Side-chain edits in a minibinder against a redoxin family protein

The target is a redoxin family protein from Bacillota.

Target sequence: MQATRFNSIIDIRSVIDMEITKKGVPTSLAGSLPVIGQKAPAFKLKNLEDVYVGTETLAGKVVLLSVFPDINTRICDLQTRHFFQVASELEDVTIVNISNNTKEEFASWCATNGIDSEMLRDEDHSFADAYGIWIPEFEVLARSIFVIDQAGVLVYSEIVPEMAQEPNYEAAIAAAKNI

Starting minibinder sequence: SSPIERMEDLMFDQMEEYVANGGSISEEEFDETVDDLLELADKLSDDELELFLNTMKALGKMFKRFLKKKGYADIGEGVEELFDDVVEILRRAR

This is the structural model for those sequences.
């Protein structure tokens, strides 16, 4: 056993937090991150019915993108439920959920929880790449919220640096309602 | 913190110890964690327990991928097994 070789990963929680922060921070790699006040990056993803949903089909709508690493984890579950539960406050806002979960994982979660929300599958991580939120080490999307106005302009952007932290729901909802 | 949050912390701490030891944990230390998890699980509803178990399975896969990418594939497989073993034990106890 090579104990000295493994000492460098003794604080795995801190390492995980550092990697997510590094990948999600809009500093040294800002060229790949979307810019508030500009057109949001285009995207086109299949939903659970294998229908494409994205920039073209959502044109003219206020869109809230609820993005997470894995629907089957507690914080992703809470995030998805939160927006489902407040949908009545967001009648003029189209809410979509995005991760690279499989169709089967999304469908199973929806069936188990009795929730019929729009789930978009980023199977090739093209959305994650366009939005600068792909985390190669975990092969998942960073937890994030984006709000896009009726003209396709990004008006809210939040990338959550810690996996166990929920996004700022109030700020995202306020941004979506103030358009 | 809530019982489910404390259960998550116990699992994270056990994973950290497993990794720090080069991919091992004593049977005594594992059994102690399981006993603590069982006590906390008694405070959860069936829905809360299901959420915890699903979270553990998803995190086990995620940490396996992370450790593989960092050059520790064998340890990553052991972490997933550790999480899967806990899930099985808690599921059988309910």
């Amino acid at each position: 056993m090579q104990a000295t070789r493994f000492n460098s990963i003794i604080d795995i929680r801190s390492v995980i937090d550092m990697e997510i922060t590094k990948k999600g921070v809009p500093t040294s790699l800002a060229g790949s991150l979307p810019v508030i006040g500009q057109k949001a990056p285009a995207f086109k993803l299949k939903n659970l019915e294998d229908v494409y949903v994205g920039t073209e089909t959502l044109a003219g709508k206020v869109v809230l993108l609820s993005v997470f690493p894995d629907i089957n984890t507690r914080i992703c579950d809470l995030q998805t439920r939160h927006f489902f539960q407040v949908a009545s406050e967001l009648e003029d806002v189209t809410i979509v959920n995005i991760s690279n979960n499989t169709k089967e994982e999304f469908a199973s979660w929806c069936a188990t929880n009795g929730i019929d929300s729009e789930m978009l599958r980023d199977e090739d991580h093209s959305f994650a790449d366009a939005y600068g939120i792909w985390i190669p080490e975990f092969e998942v999307l960073a937890r994030s919220i984006f709000v896009i106005d009726q003209a396709g302009v990004l008006v809210y952007s939040e990338i959550v640096p810690e996996m166990a932290q929920e996004p700022n729901y109030e700020a995202a909802i306020a941004a979506a309602k103030n358009i | 913190s809530s019982p489910i949050e404390r259960m998550e912390d116990l699992m994270f701490d056990q994973m950290e110890e497993y990794v720090a030891n080069g991919g091992s944990i004593s049977e005594e230390e594992f059994d102690e964690t399981v006993d603590d998890l069982l006590e906390l699980a008694d405070k959860l509803s069936d829905d809360e327990l299901e959420l915890f178990l699903n979270t553990m399975k998803a995190l086990g896969k995620m940490f396996k991928r992370f450790l593989k990418k960092k050059g520790y594939a064998d340890i990553g497989e052991g972490v997933e097994e550790l999480f899967d073993d806990v899930v099985e034990i808690l599921r059988r106890a309910r």

Every structure described here, and every gain, loss or tie, comes from computation rather than measurement.

The first mutant, E16F+A20M, alters helix 1 of the binder, where Glu16 grazes target Ile12 and Arg13 and Ala20 rests against target Ile10. It performs about as well in silico as the starting design, which remains the current lead. Phe16 now lies against target Ile16 and Asp17, and Met20 against target Arg13, while binder Lys70 loses its salt bridge to target Glu19. The gains and losses may cancel.

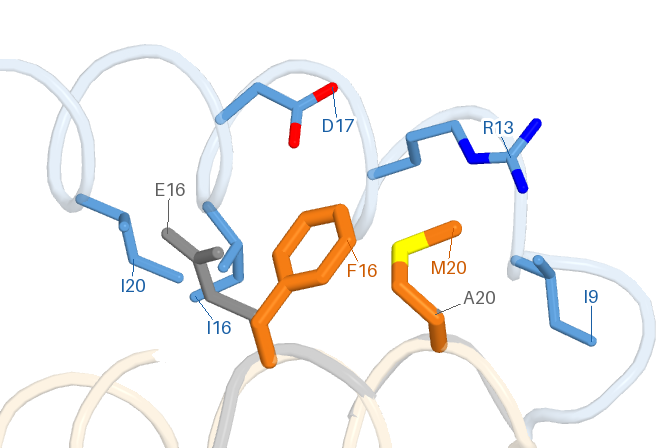
E16F+A20M near target Ile9, Arg13, Ile16 and Asp17 (blue), with old side chains (gray) overlaid on the new pose and new side chains in orange. In every panel, a dashed line is a polar contact in that particular model; the text counts only contacts that most of the models share.

Y72F removes the hydroxyl from a binder loop tyrosine that leans on target Phe6 and Ile9. Predicted binding is essentially unchanged, and the edit is not kept. The binder shifts, Phe72 finds no lasting partner, and the Lys70 salt bridge again disappears. This suggests that the tyrosine's packing contributes little.

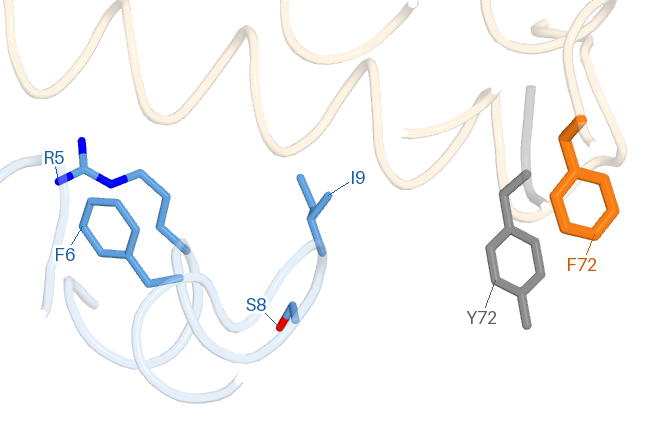
Y72F beside target Arg5, Phe6, Ser8 and Ile9.

F12N+V19I returns to helix 1, where Phe12 makes no consistent contact with the target and Val19 touches target Ile9. The mutant ties with the current lead in silico and is set aside. In a shifted pose, Asn12 is also unengaged and Ile19 only brushes target Ile12, so neither position seems to matter much in this arrangement.

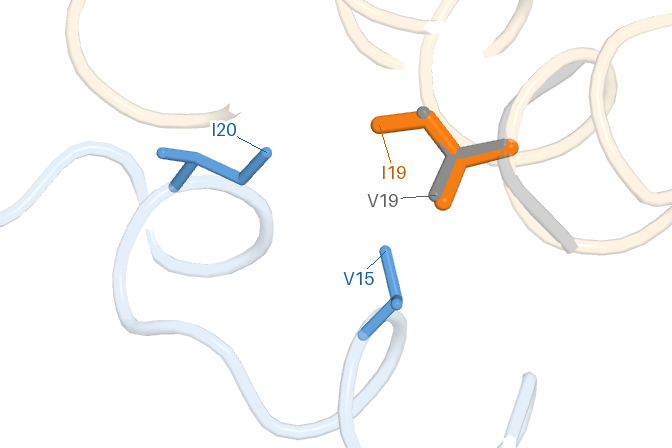
V19I with target Val15 and Ile20, the old binder overlaid on the new pose.

L51Y+K69M changes helix 3. Binder Leu51 sits against target Arg74 and Asp77, while Lys69 lies along target Glu137 and forms a salt bridge with Glu139. This pair is predicted to bind far worse. No reliable pose emerges, so contacts cannot explain the loss. Tyrosine may be too bulky for the leucine's place, and methionine cannot pair with an acid, but either edit could be responsible.

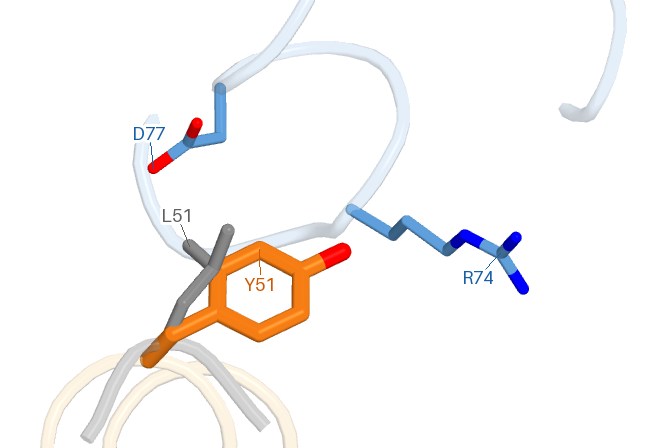
L51Y next to target Arg74 and Asp77.

In E8W+F66Y, the first edit replaces a helix 1 glutamate that pairs with target Arg74. The second adds a hydroxyl to Phe66 of helix 3, which contacts target Val15, Glu19, Glu137 and Phe138 and shares a backbone hydrogen bond with Glu137. The mutant underperforms severely in silico and cannot be placed with confidence. A lost charge pair or a crowded hydroxyl could each be the cause.

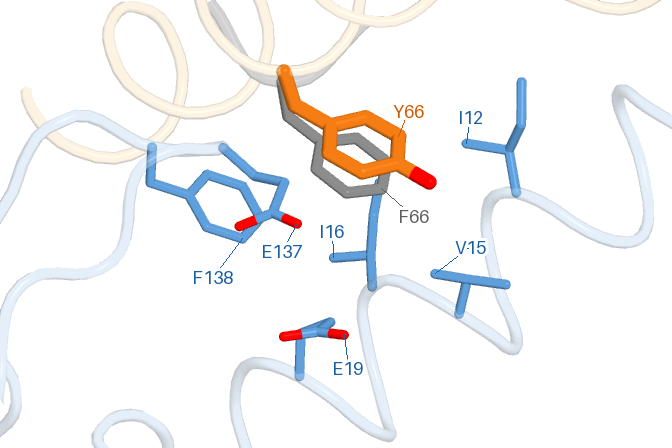
F66Y among target Val15, Glu19, Glu137 and Phe138.

F63W+Y72D enlarges a helix 3 ring that touches target Ile16 and Phe138, and puts an acid in place of the loop tyrosine beside target Phe6 and Ile9. Predicted to bind far better, this mutant becomes the current lead. The binder repositions, with Trp63 against target Met18 and Phe138 and Asp72 hydrogen bonded to target Ser14, although Lys70 lets go of target Glu19. The broader ring and the new polar contact may both help; their effects are not separated.

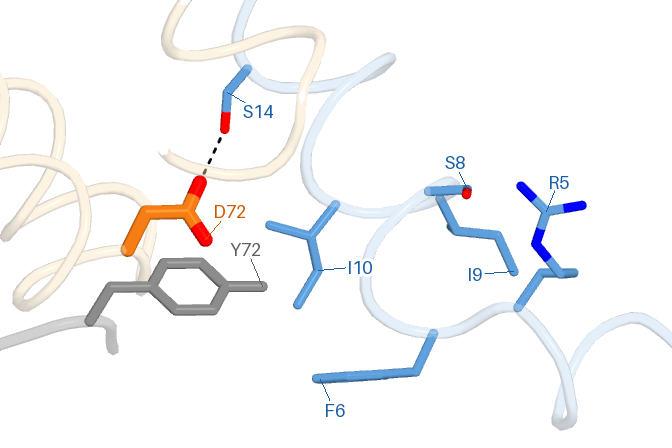
Y72D with target Phe6, Ile9, Ile10 and Ser14.

On this background, I4Q+M62I replaces Ile4 of helix 1, which touches target Arg74, and Met62 of helix 3, which meets target Phe138 and Met163. The mutant underperforms the current lead in silico. The pose moves, with Gln4 still on Arg74 and Ile62 keeping Phe138 but exchanging Met163 for target Lys22. Branched isoleucine may fit less well than flexible methionine, or glutamine may offer poorer nonpolar packing.

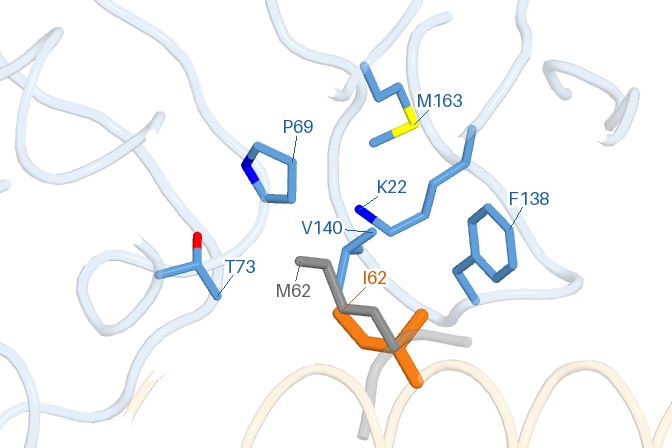
M62I near target Lys22, Phe138, Val140 and Met163.

F66V shrinks the binder ring that now spans target Asp17, Met18, Thr21, Glu137 and Phe138. The result is worse predicted binding. Valine reaches only Phe138, and the backbone hydrogen bond to Glu137 disappears as the binder shifts. Binder Arg65 gains a salt bridge to target Glu139, but this apparently cannot replace the broad surface of an aromatic ring.

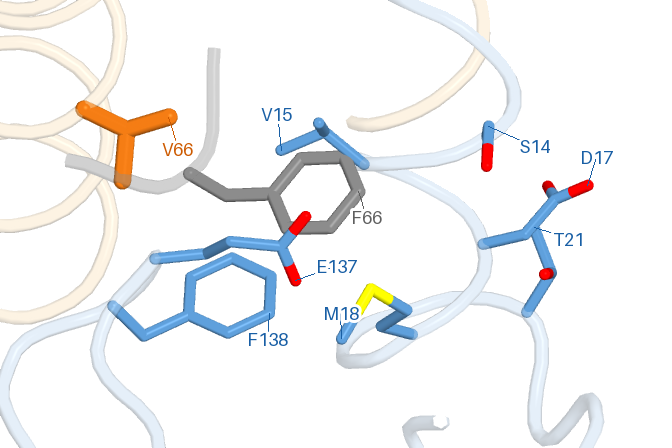
F66V with target Asp17, Met18, Thr21, Glu137 and Phe138.

E16M+F66I substitutes isoleucine for that same ring and removes binder Glu16, which lies against the like-charged target Glu19. In silico, it underperforms by a wide margin. Met16 touches target Ile9 in an altered pose, while Ile66, like valine, retains only target Phe138. Losing the ring is probably costly again, though the larger drop cannot be assigned to either edit.

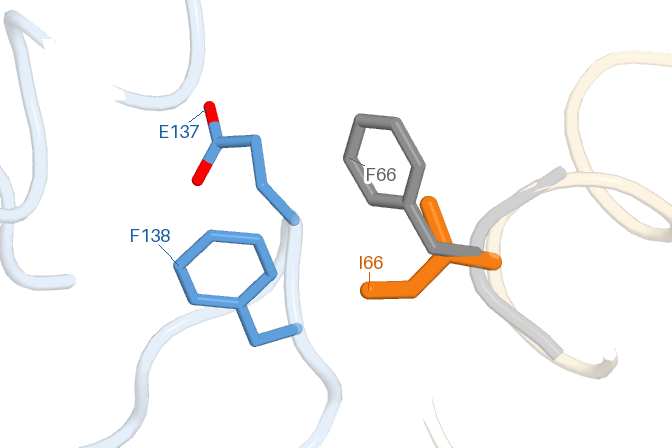
F66I beside target Glu137 and Phe138, the old binder overlaid on the new pose.

M62F places a ring where the binder's methionine meets target Phe138 and Met163. This single edit is predicted to bind far worse. Yet Phe62 touches target Lys22, Asp70, Thr73, Phe138 and Val140, and the shifted binder gains a salt bridge from Asp9 to target Lys23. These contacts do not explain the loss; perhaps the rigid ring fits only with strain.

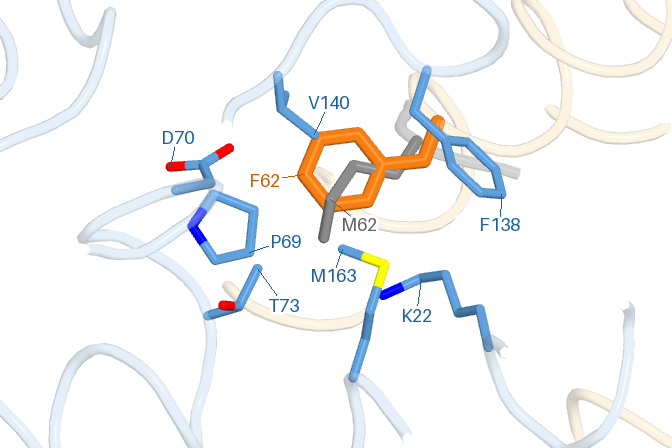
M62F among target Lys22, Asp70, Thr73, Phe138, Val140 and Met163.

D9Y+R65M removes two charges from the binder. Asp9 in helix 1 skims target Lys22, whereas Arg65 in helix 3 lies along target Phe138 and Glu139 and hydrogen bonds to the Phe138 backbone. The mutant greatly underperforms in silico, and its placement is uncertain. Methionine's side chain cannot donate that hydrogen bond, a plausible cause, although the tyrosine may also interfere.

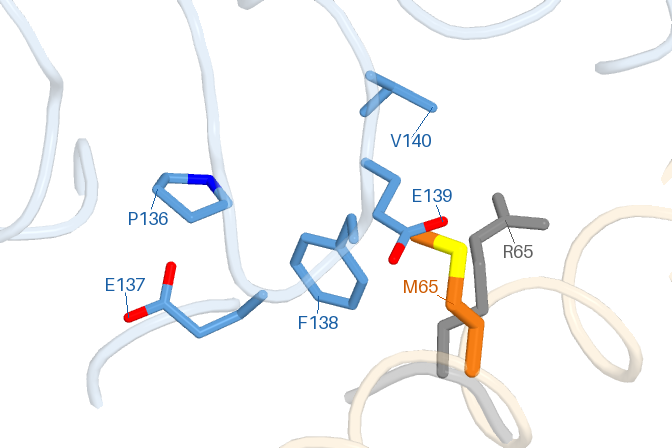
R65M overlaid on the earlier pose, beside target Pro136 through Val140.

E8Q+L51Y alters two binder residues around target Arg74: Glu8, its salt bridge partner, and Leu51, which also touches target Asp77. Predicted binding is far worse, with no dependable pose to inspect. Both positions have appeared in earlier unfavorable pairs, which suggests that the Arg74 region is sensitive, but neither has been changed alone.

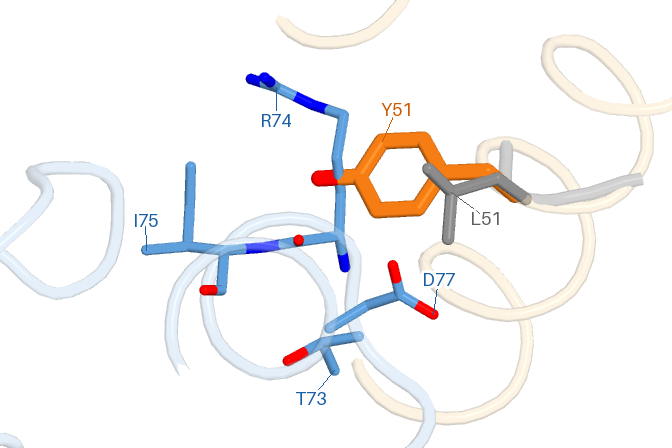
L51Y overlaid on the earlier pose, with target Thr73, Arg74, Ile75 and Asp77.

K68R exchanges a helix 3 lysine that has no stable target contact for arginine. It outperforms the current lead in silico and takes its place. Arg68 forms a salt bridge with target Glu139, probably helped by its longer reach and broad charged group. The pose also adjusts: binder Asp9 pairs with target Lys23, binder Phe12 settles on target Lys23 and Val25, and binder Met62 leaves target Met163.

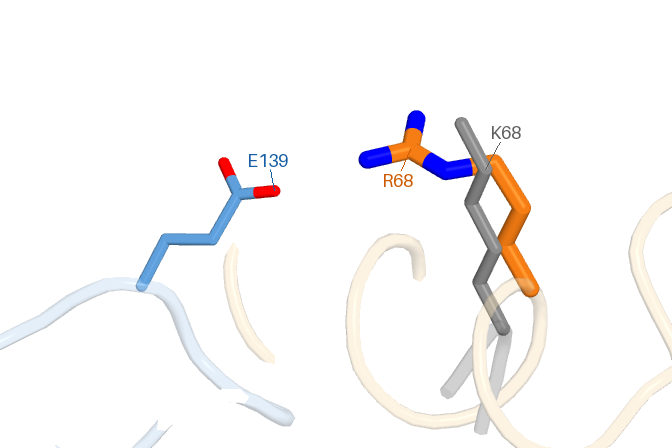
K68R and target Glu139.

T55D introduces an acid in helix 3, where Thr55 nestles against target Thr73 and hydrogen bonds to the backbone of target Arg74. The mutant is predicted to bind far worse and yields no trustworthy pose. A likely reason is that aspartate lacks threonine's hydroxyl and methyl groups and brings a charge that is costly to bury.

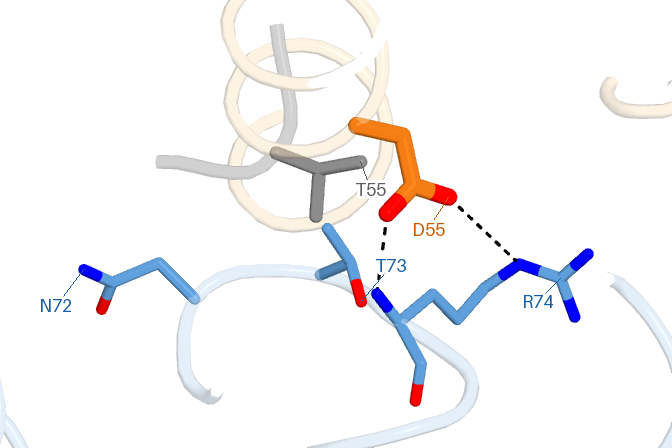
T55D beside target Asn72, Thr73 and Arg74.

T55W+D72E puts a large ring at the same threonine and lengthens binder Asp72, which by now only grazes target Ile9. This combination underperforms in silico. Trp55 spreads over target Asn72, Thr73, Arg74 and Asp77 without the hydrogen bond, while binder Ile4 and Leu51 lose their contacts there. Glu72 still just brushes Ile9, so crowding by tryptophan seems the likelier cause.

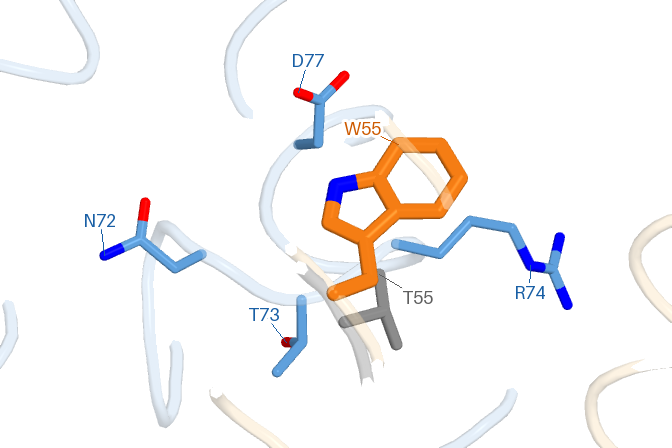
T55W with target Asn72, Thr73, Arg74 and Asp77.

E16M+L59E removes an acid from helix 1 and adds one to helix 3. In the current lead, Glu16 lies along target Thr4, Arg5 and Phe6, hydrogen bonding to Thr4 and the Arg5 backbone, while Leu59 scarcely reaches target Lys22 and Thr73. The mutant is predicted to bind better, and both edits are kept. Met16 has no lasting contact, but Glu59 forms a salt bridge with Lys22. Binder Glu5 and Arg65 also pair with target Arg74 and Glu139, respectively. These charge pairs plausibly outweigh the contacts that helix 1 loses around Phe6.

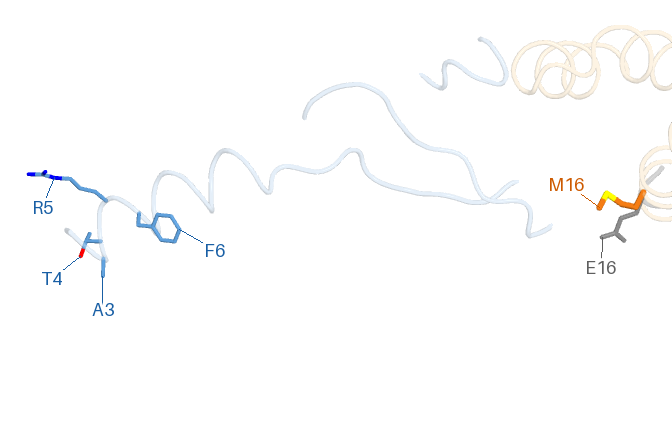
E16M near target Ala3, Thr4, Arg5 and Phe6.

The best design overall carries E16M+L59E+F63W+K68R+Y72D. It has a confidently modelled interface and is predicted to bind far better than the start.

Final sequence: SSPIERMEDLMFDQMMEYVANGGSISEEEFDETVDDLLELADKLSDDELELFLNTMKAEGKMWKRFLRKKGDADIGEGVEELFDDVVEILRRAR

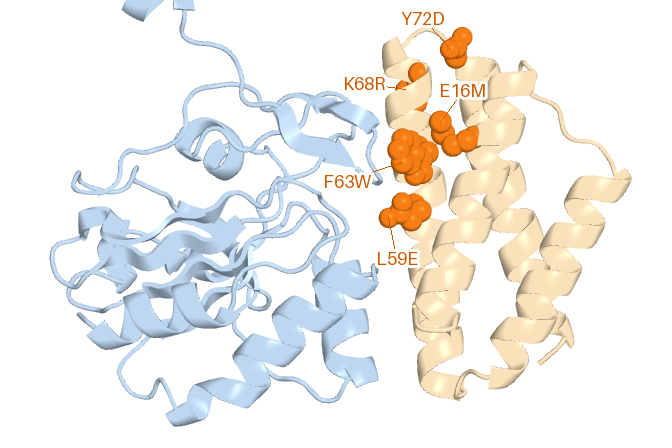
The final complex, with the target pale blue, the binder pale orange and side chains that differ from the start as orange spheres.

The predictions favor a binder whose helix 3 covers target Val25 and Phe138 with aromatic side chains, Trp63 and Phe66, beside a flexible Met62 on target Val140. Around target Thr73 and Arg74, they favor a small, hydrogen-bonding Thr55, with Ile4 and Leu51 packing nearby. Complementary charges complete the modelled interface: binder acids at 5 and 8 for target Arg74, at 9 for Lys23 and at 59 for Lys22, and basic residues at 65, 69 and 70 for target Glu137 and Glu139. Arginine is also favored at 68, although its salt bridge is not among the final design's contacts.

The predictions disfavor small branched residues at binder position 66, phenylalanine at 62 and aspartate at 55. Less certainly, since the evidence comes from paired edits, they argue against bulky rings at 51 or 55 and against removing the charges at 8, 65 or 69.